Student: The site on this target, elongation factor 1-beta from Euryarchaeota, includes a methionine at the very end of the sequence. How does the antibody Fv meet it?

Target: MGEVVATVKLMPESPDVDLEQMKIDAQNVVSEDAELHKIDEEPIAFGLVALNVMFIIDDGEGGTEIVEEKLAKLPNVNSVEVLDVRRLM

Starting Fv: VH: QVQLVQSGAEVKKPGSSVKVSCKASGYTSGYYAFEWVRQAPGQGLEWMGIIIIRRGITDYNQRFKGRVTITADESTSTAYMELSSLRSEDTAVYYCARRDLLEPYSEDLWGQGTLVTVSS VL: DIVMTQTPLSLSVTPGQPASISCRSSQSLLDSYGYQELHWYLQKPGQSPQLLIYEGSFRASGVPDRFSGSGSGTDFTLKISRVEAEDVGVYYCMQSLQDHSTFGQGTKLEIK

Modelled complex:
Amino acid sequence: MGEVVATVKLMPESPDVDLEQMKIDAQNVVSEDAELHKIDEEPIAFGLVALNVMFIIDDGEGGTEIVEEKLAKLPNVNSVEVLDVRRLM
Amino acid sequence: QVQLVQSGAEVKKPGSSVKVSCKASGYTSGYYAFEWVRQAPGQGLEWMGIIIIRRGITDYNQRFKGRVTITADESTSTAYMELSSLRSEDTAVYYCARRDLLEPYSEDLWGQGTLVTVSS
Amino acid sequence: DIVMTQTPLSLSVTPGQPASISCRSSQSLLDSYGYQELHWYLQKPGQSPQLLIYEGSFRASGVPDRFSGSGSGTDFTLKISRVEAEDVGVYYCMQSLQDHSTFGQGTKLEIK
């Protein structure tokens, strides 16, 4: 069993980012290589809201990094931070 | 509120098989594993095996390999443990437990236990 | 298989006094992601087991704060700061590092 549950934090570029579109974009990116579990909103400050994206992926070659890199390329995403990685079992 | 309900006590002869069921009631959507643990009279807990219900992936304690089969039916949220070639040493209470694989330790669910008695 | 060794196997405690149970594993229980795969369970008389401590030191929901877990690698300790009558039962450590788990032998706690 080589699968993991990963949680990554997406910081939007500004408080004006369309969060619902950002969720859709993140869902599409994650689904290319992994199984999305959920996306939660995390209020930060001054109207800025981060997205916490949880997904299941095989921790083989590339692992969570392939998803992180693709998410970081999304146009409204300022940064991607890995919050947690743990064994599925 | 979710509960795990196991099938009733059984009396079996040596050489036969037993199949114990474990059904989760209540809200059951999620990514779960079911584990089976047994306890012989006056003795400690012994882990038997696990199944990831959504994927059907199993793993077994090698001490039971070849005699234990764990299966599941996701549509009914029910896990099954079958132990074959029964011996008197298999007399025990058999427990099931459920674990949430995506939010570990967010719940602690155990069935009530099923007494299986093996005697001639 | 990872061997789990508990000490003591039996413990008799005056109500209100502390108790301590040790669990040693035959190999480190630290997984590749930084989690200690060691858990503590209590089985009260006539009941199913219940989770007390997970991943070495975290209390499960509903567990009183008089229960605490500590340790890492191969040596783990469960402490009860003030034993109460309802704490009677058998305590088990359990490892979940490999694909299959193992329990310690159990420590029976009685009230004196």

Tutor: That methionine, M89, starts against H:I50 and H:I52 in CDR-H2. H: and L: mark the heavy and light chains, unprefixed residues are the target's, and numbering is sequential along each chain. All structures and binding effects here are computed predictions, not experimental measurements.

Student: In CDR-L1, L:Y35 hydrogen-bonds to D84 and R86 and lies against R86. What does L:Y35D do?

Tutor: Predicted binding is reduced, so the starting design remains the current lead. The candidate cannot be placed reliably, but aspartate removes the ring beside R86 and may be repelled by D84.

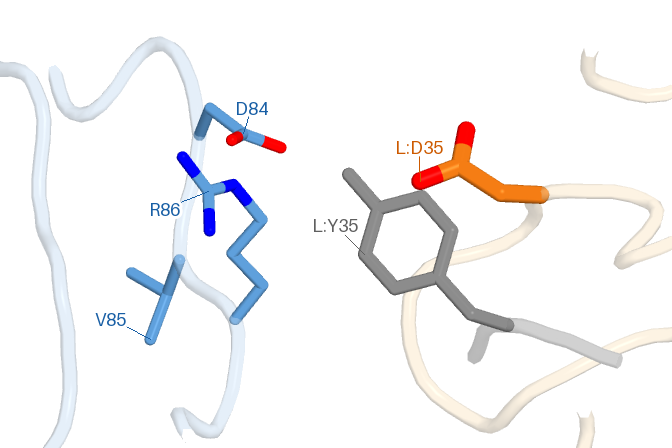
L:Y35D, with the old side chain gray, the new one orange, and target residues D84, V85 and R86 blue. Each close-up shows one of several predicted models, with close polar atoms joined by dashes; the discussion ignores those that don't recur across predictions.

Student: H:R55 in CDR-H2 forms salt bridges with E3 and E35. How does H:R55K fare?

Tutor: It is predicted to bind better and becomes the current lead. Lysine trades those bridges for contact with M89 and a hydrogen bond to its backbone. Elsewhere, H:R99 reaches M89 and H:E103 engages H37 and M54, while L:S96 and L:L97 lose their backbone bonds to R87. Holding the target's tail may be worth more than the old bridges.

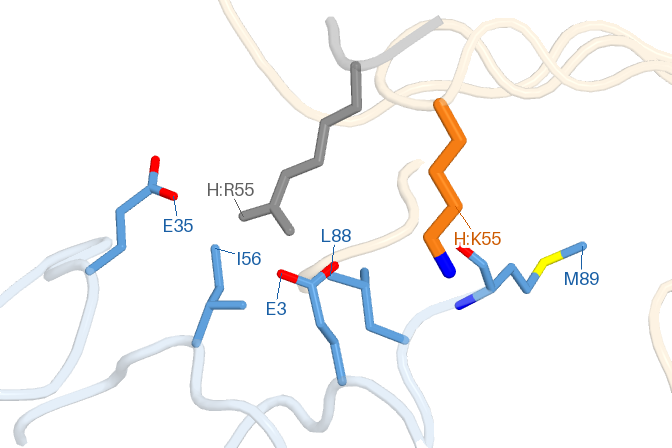
H:R55K with E3, E35, L88 and M89.

Student: H:Y105 in CDR-H3 has no lasting contact with the target. What about H:Y105F?

Tutor: Predicted binding is essentially unchanged, and the mutation is not kept. Phenylalanine only grazes R86, so the hydroxyl probably contributes little.

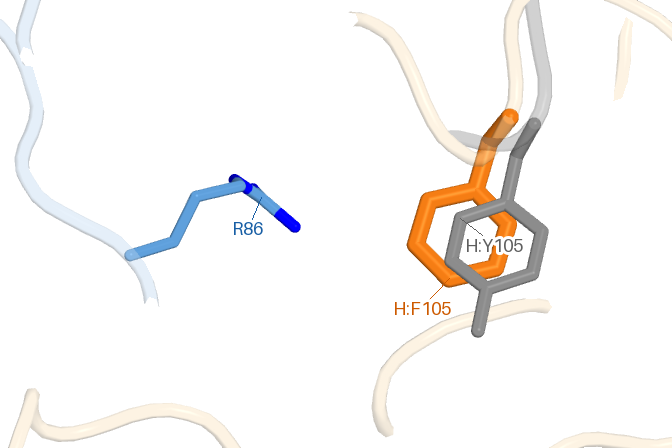
H:Y105F with R86.

Student: And L:S96G, at a CDR-L3 serine that now makes no consistent contact?

Tutor: The predicted effect is negative. Backbone bonds to R87 return at L:G96 and L:L97, but H:R99 leaves M89. The contacts do not clearly explain the result; glycine may make the loop too flexible.

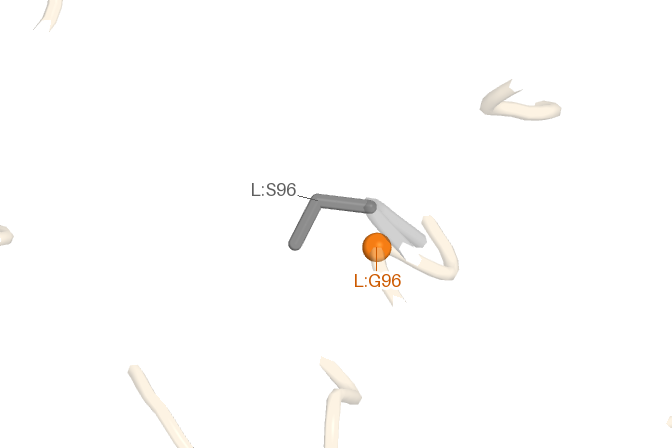
L:S96G, with no target residue near enough to draw.

Student: L:Y33 in CDR-L1 rests against V4, D59, V85, R86 and R87, and hydrogen-bonds to D59. What happens with L:Y33K?

Tutor: Predicted affinity is much lower, and no dependable pose emerges. Lysine could in principle pair with D59, but a thin, flexible chain probably cannot replace a broad ring, and its charge would lie near the arginines.

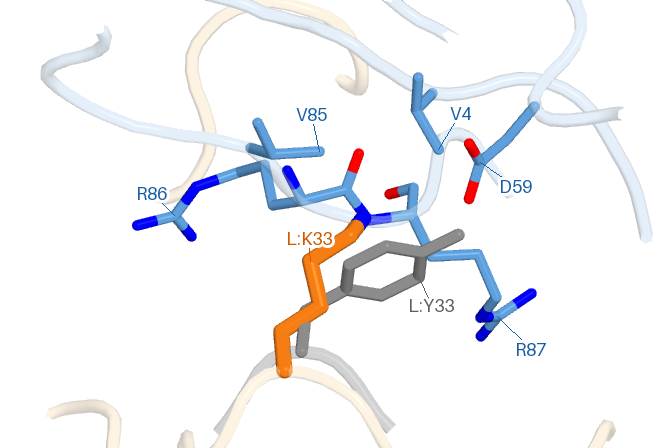
L:Y33K laid onto the earlier design's pose, with V4, D59, V85, R86 and R87.

Student: H:I50 only brushes M89 in the current lead. How does H:I50L compare?

Tutor: This candidate is predicted to bind worse. Leucine does settle against M89, and H:Y31, H:L101 and L:E37 gain contacts. However, H:K55 loses its bond to the M89 backbone, and L:D99 loses both its R87 salt bridge and its M89 contact. Closer packing at one spot seems to disturb more useful interactions nearby.

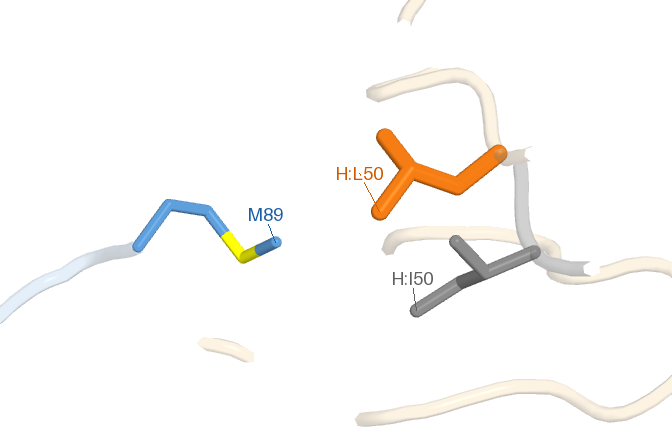
H:I50L with M89.

Student: H:K55 touches M89 and bonds to its backbone. What does H:K55L give?

Tutor: A large drop in predicted affinity. Leucine lies against L88 instead, and H:R99 also loses M89. A hydrocarbon side chain cannot donate the hydrogen bond. Since arginine favors the glutamates, lysine's particular reach and amino tip are probably what suit the tail.

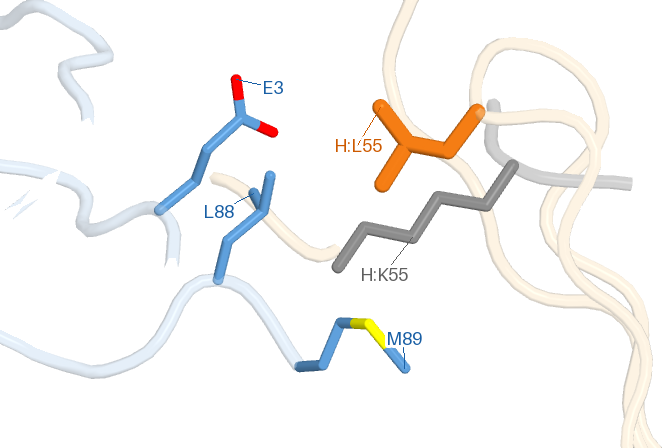
H:K55L with E3, L88 and M89.

Student: Its neighbor H:R54 now makes salt bridges to E3 and E35. What about H:R54Y?

Tutor: Predicted binding is improved, so the current lead now carries H:R54Y/H:R55K. Tyrosine leans on L88 and hydrogen-bonds to the M89 backbone. Exposed salt bridges often give little net benefit because water competes for the charges, so covering a hydrophobic side chain while bonding to backbone is plausibly the better trade.

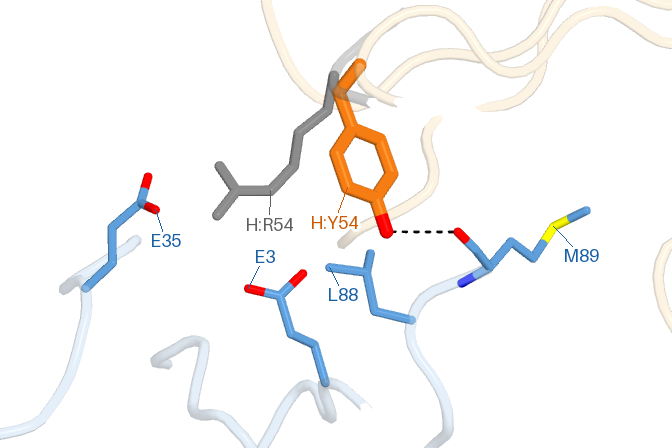
H:R54Y with E3, E35, L88 and M89.

Student: L:E37 in CDR-L1 pairs with R87 in the starting design but has no regular partner on the target now. Does L:E37Q matter?

Tutor: Predicted affinity stays about the same, and the current lead stands. Glutamine also makes no persistent contact, which suggests the charge is dispensable here.

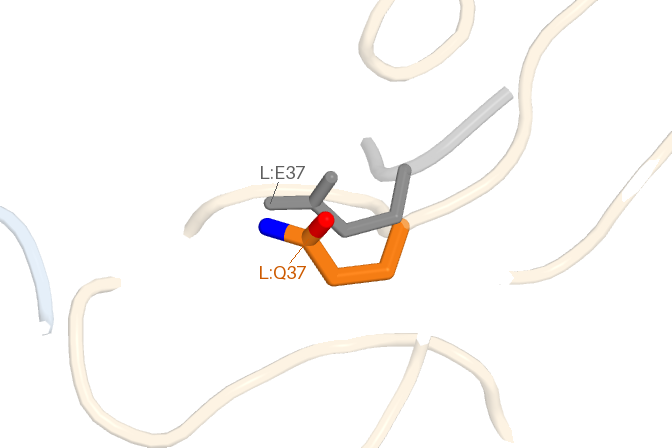
L:E37Q, with no target residue within drawing range.

Student: H:L101 in CDR-H3 sits against M89. What follows from H:L101Y?

Tutor: The predicted effect is strongly negative. Tyrosine contacts L88 and M89 and bonds to the M89 backbone, but its neighbors rearrange. H:Y31 and H:Y54 both lose L88, which H:L102 picks up, and H:Y31 shifts its packing from E35 to H37. The larger ring probably crowds residues that are already well placed.

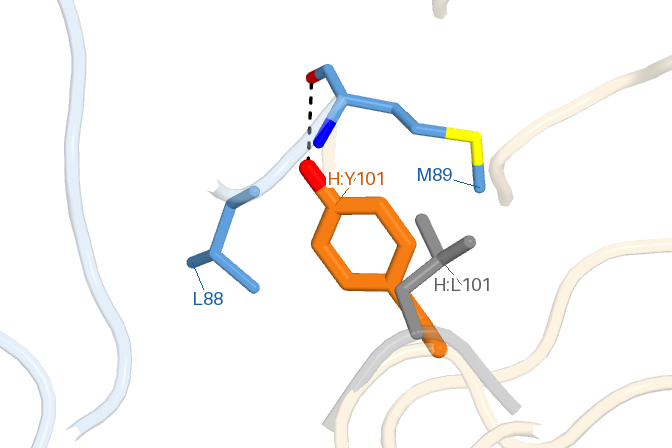
H:L101Y with L88 and M89.

Student: Consider H:R99I/L:Y35R/L:Q98D. Beforehand, H:R99 in CDR-H3 contacts M89, L:Y35 bonds to D84 and lies along R86, and L:Q98 in CDR-L3 just skims R87.

Tutor: Together they are predicted to bind worse. Neither H:I99 nor L:D98 holds on to the target. L:R35 forms a salt bridge with D84 and bonds to the V85 backbone, but presses its positive charge against R86. That repulsion is a plausible cost, though no single mutation can be blamed.

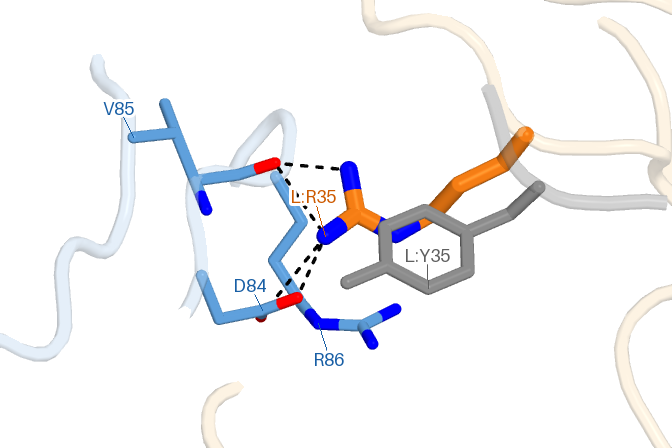
L:Y35R with D84, V85 and R86.

Student: L:Y33 still spans V4, V85, R86 and R87 and bonds to D59. How about L:Y33S?

Tutor: Predicted binding is sharply reduced. Serine manages only a hydrogen bond to the R87 backbone. H:L102 gains V5, but H:R99 loses M89 and the L:D99 bridge to R87 goes. Alongside the lysine result, this suggests that the position needs the ring's breadth and its reach to D59.

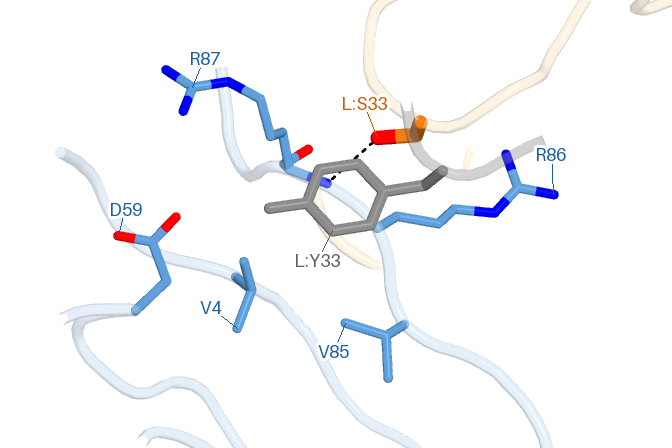
L:Y33S with V4, D59, V85, R86 and R87.

Student: In CDR-H1, H:Y31 nestles against E35, I56 and L88 and hydrogen-bonds to E35. What is the effect of H:Y31G?

Tutor: The candidate is predicted to bind far worse. Glycine scarcely reaches H37 and I56, and the Fv shifts on the target. Although H:L102 gains V5, both H:Y54 and H:K55 lose their bonds to M89. The ring may therefore help set the orientation that CDR-H2 relies on.

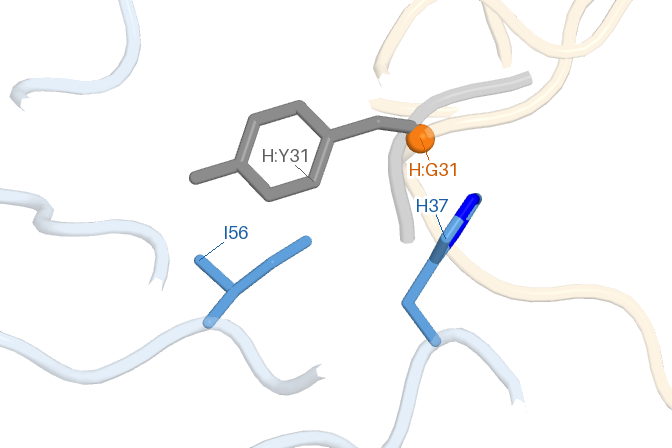
H:Y31G with H37 and I56, the old binder laid onto the new pose.

Student: What about L:S32D/L:Y35H/L:E37Q, all in CDR-L1? Of the old residues, only L:Y35 consistently engages the target, at D84 and R86.

Tutor: Predicted affinity is higher, and all three mutations enter the current lead. Histidine stays against R86 and hydrogen-bonds to both D84 and R86. L:D32 and L:Q37 form no lasting contacts, and H:R99 lets go of M89. A compact polar ring may suit the neighboring acid and base, and L:D32 might attract the arginines from a distance. L:E37Q alone is roughly neutral, but the contributions within this set cannot be separated.

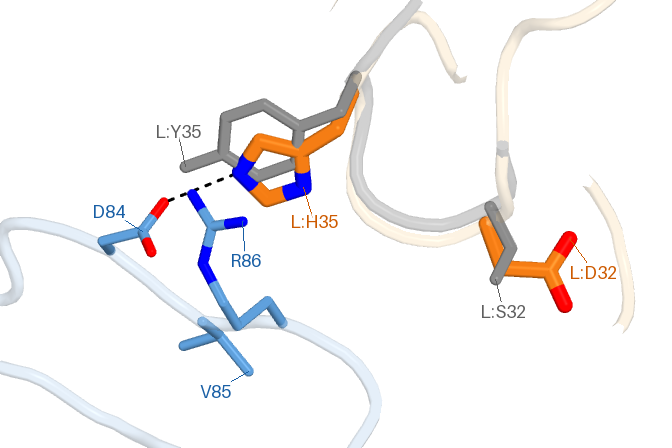
L:S32D/L:Y35H with D84, V85 and R86.

Student: H:Y31 retains its E35 hydrogen bond and its contacts with E35, I56 and L88. How does H:Y31F do?

Tutor: Here the predicted effect is negative. Phenylalanine keeps I56 and L88, and H:R99 regains M89, but the E35 interactions disappear. The penalty is milder than with glycine, suggesting that ring and hydroxyl each contribute.

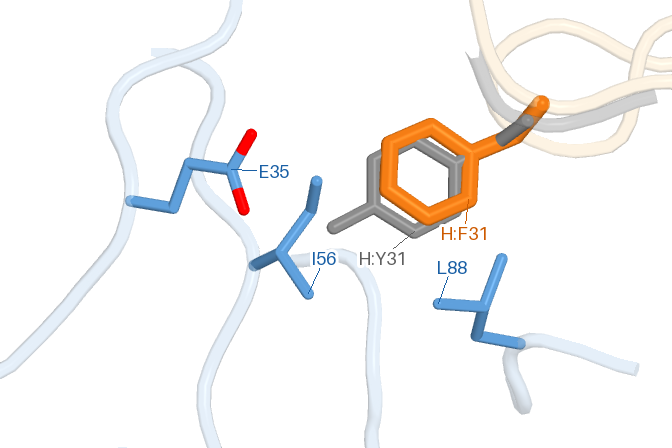
H:Y31F with E35, I56 and L88.

Student: And H:I52L/H:Y54R/H:P104N? H:I52 touches M89, H:Y54 holds L88 and the M89 backbone, and H:P104 in CDR-H3 rests on R86.

Tutor: Predicted binding is greatly reduced. H:L52 still meets M89, but H:R54 turns to a salt bridge with E35, and H:N104 loses R86. H:K55 leaves M89 for E3, H:L101 moves from M89 to L88, and H:L102 gains V5. A loosened hold on the tail fits the earlier CDR-H2 results, although losing the rigid proline could also matter.

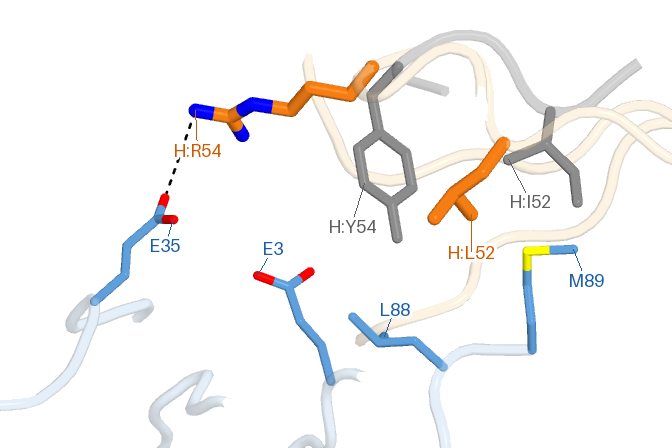
H:I52L/H:Y54R with E3, E35, L88 and M89.

Student: Which design comes out best overall?

Tutor: The one carrying H:R54Y/H:R55K/L:S32D/L:Y35H/L:E37Q. It is predicted to bind far better than the starting Fv, and its interface is modelled with confidence.

Final Fv: VH: QVQLVQSGAEVKKPGSSVKVSCKASGYTSGYYAFEWVRQAPGQGLEWMGIIIIYKGITDYNQRFKGRVTITADESTSTAYMELSSLRSEDTAVYYCARRDLLEPYSEDLWGQGTLVTVSS VL: DIVMTQTPLSLSVTPGQPASISCRSSQSLLDDYGHQQLHWYLQKPGQSPQLLIYEGSFRASGVPDRFSGSGSGTDFTLKISRVEAEDVGVYYCMQSLQDHSTFGQGTKLEIK

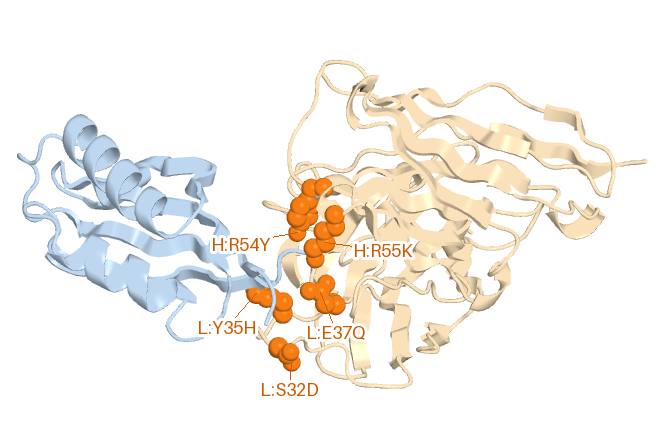
The whole final complex, with the target pale blue, the binder pale orange, and side chains that differ from the start as orange spheres.

Student: So what does this target want from a binder?

Tutor: The predictions favor a hold on its tail that combines packing with backbone hydrogen bonds. H:Y54 covers L88 and joins H:K55 in bonding to the M89 backbone, while the aliphatic H:I52 and H:L101 lie against that methionine. They also favor tyrosine at H:Y31 and L:Y33, where a ring covers hydrophobic surface and a hydroxyl reaches an acid, E35 or D59.

Beside D84 and R86, a polar ring such as histidine or tyrosine at L:35 fares best. The final model also pairs H:E103 with K38, L:E55 with R86 and L:D99 with R87, although no candidate tests those acids directly.

The predictions argue against stripping the ring from H:Y31 or L:Y33, putting leucine at H:50 or H:55, adding a ring at H:101 or glycine at L:96, and probably placing a full charge at L:35. Arginines in CDR-H2 that reach for E3 and E35 are less favored too. A new contact on this surface is best judged together with the contacts it displaces.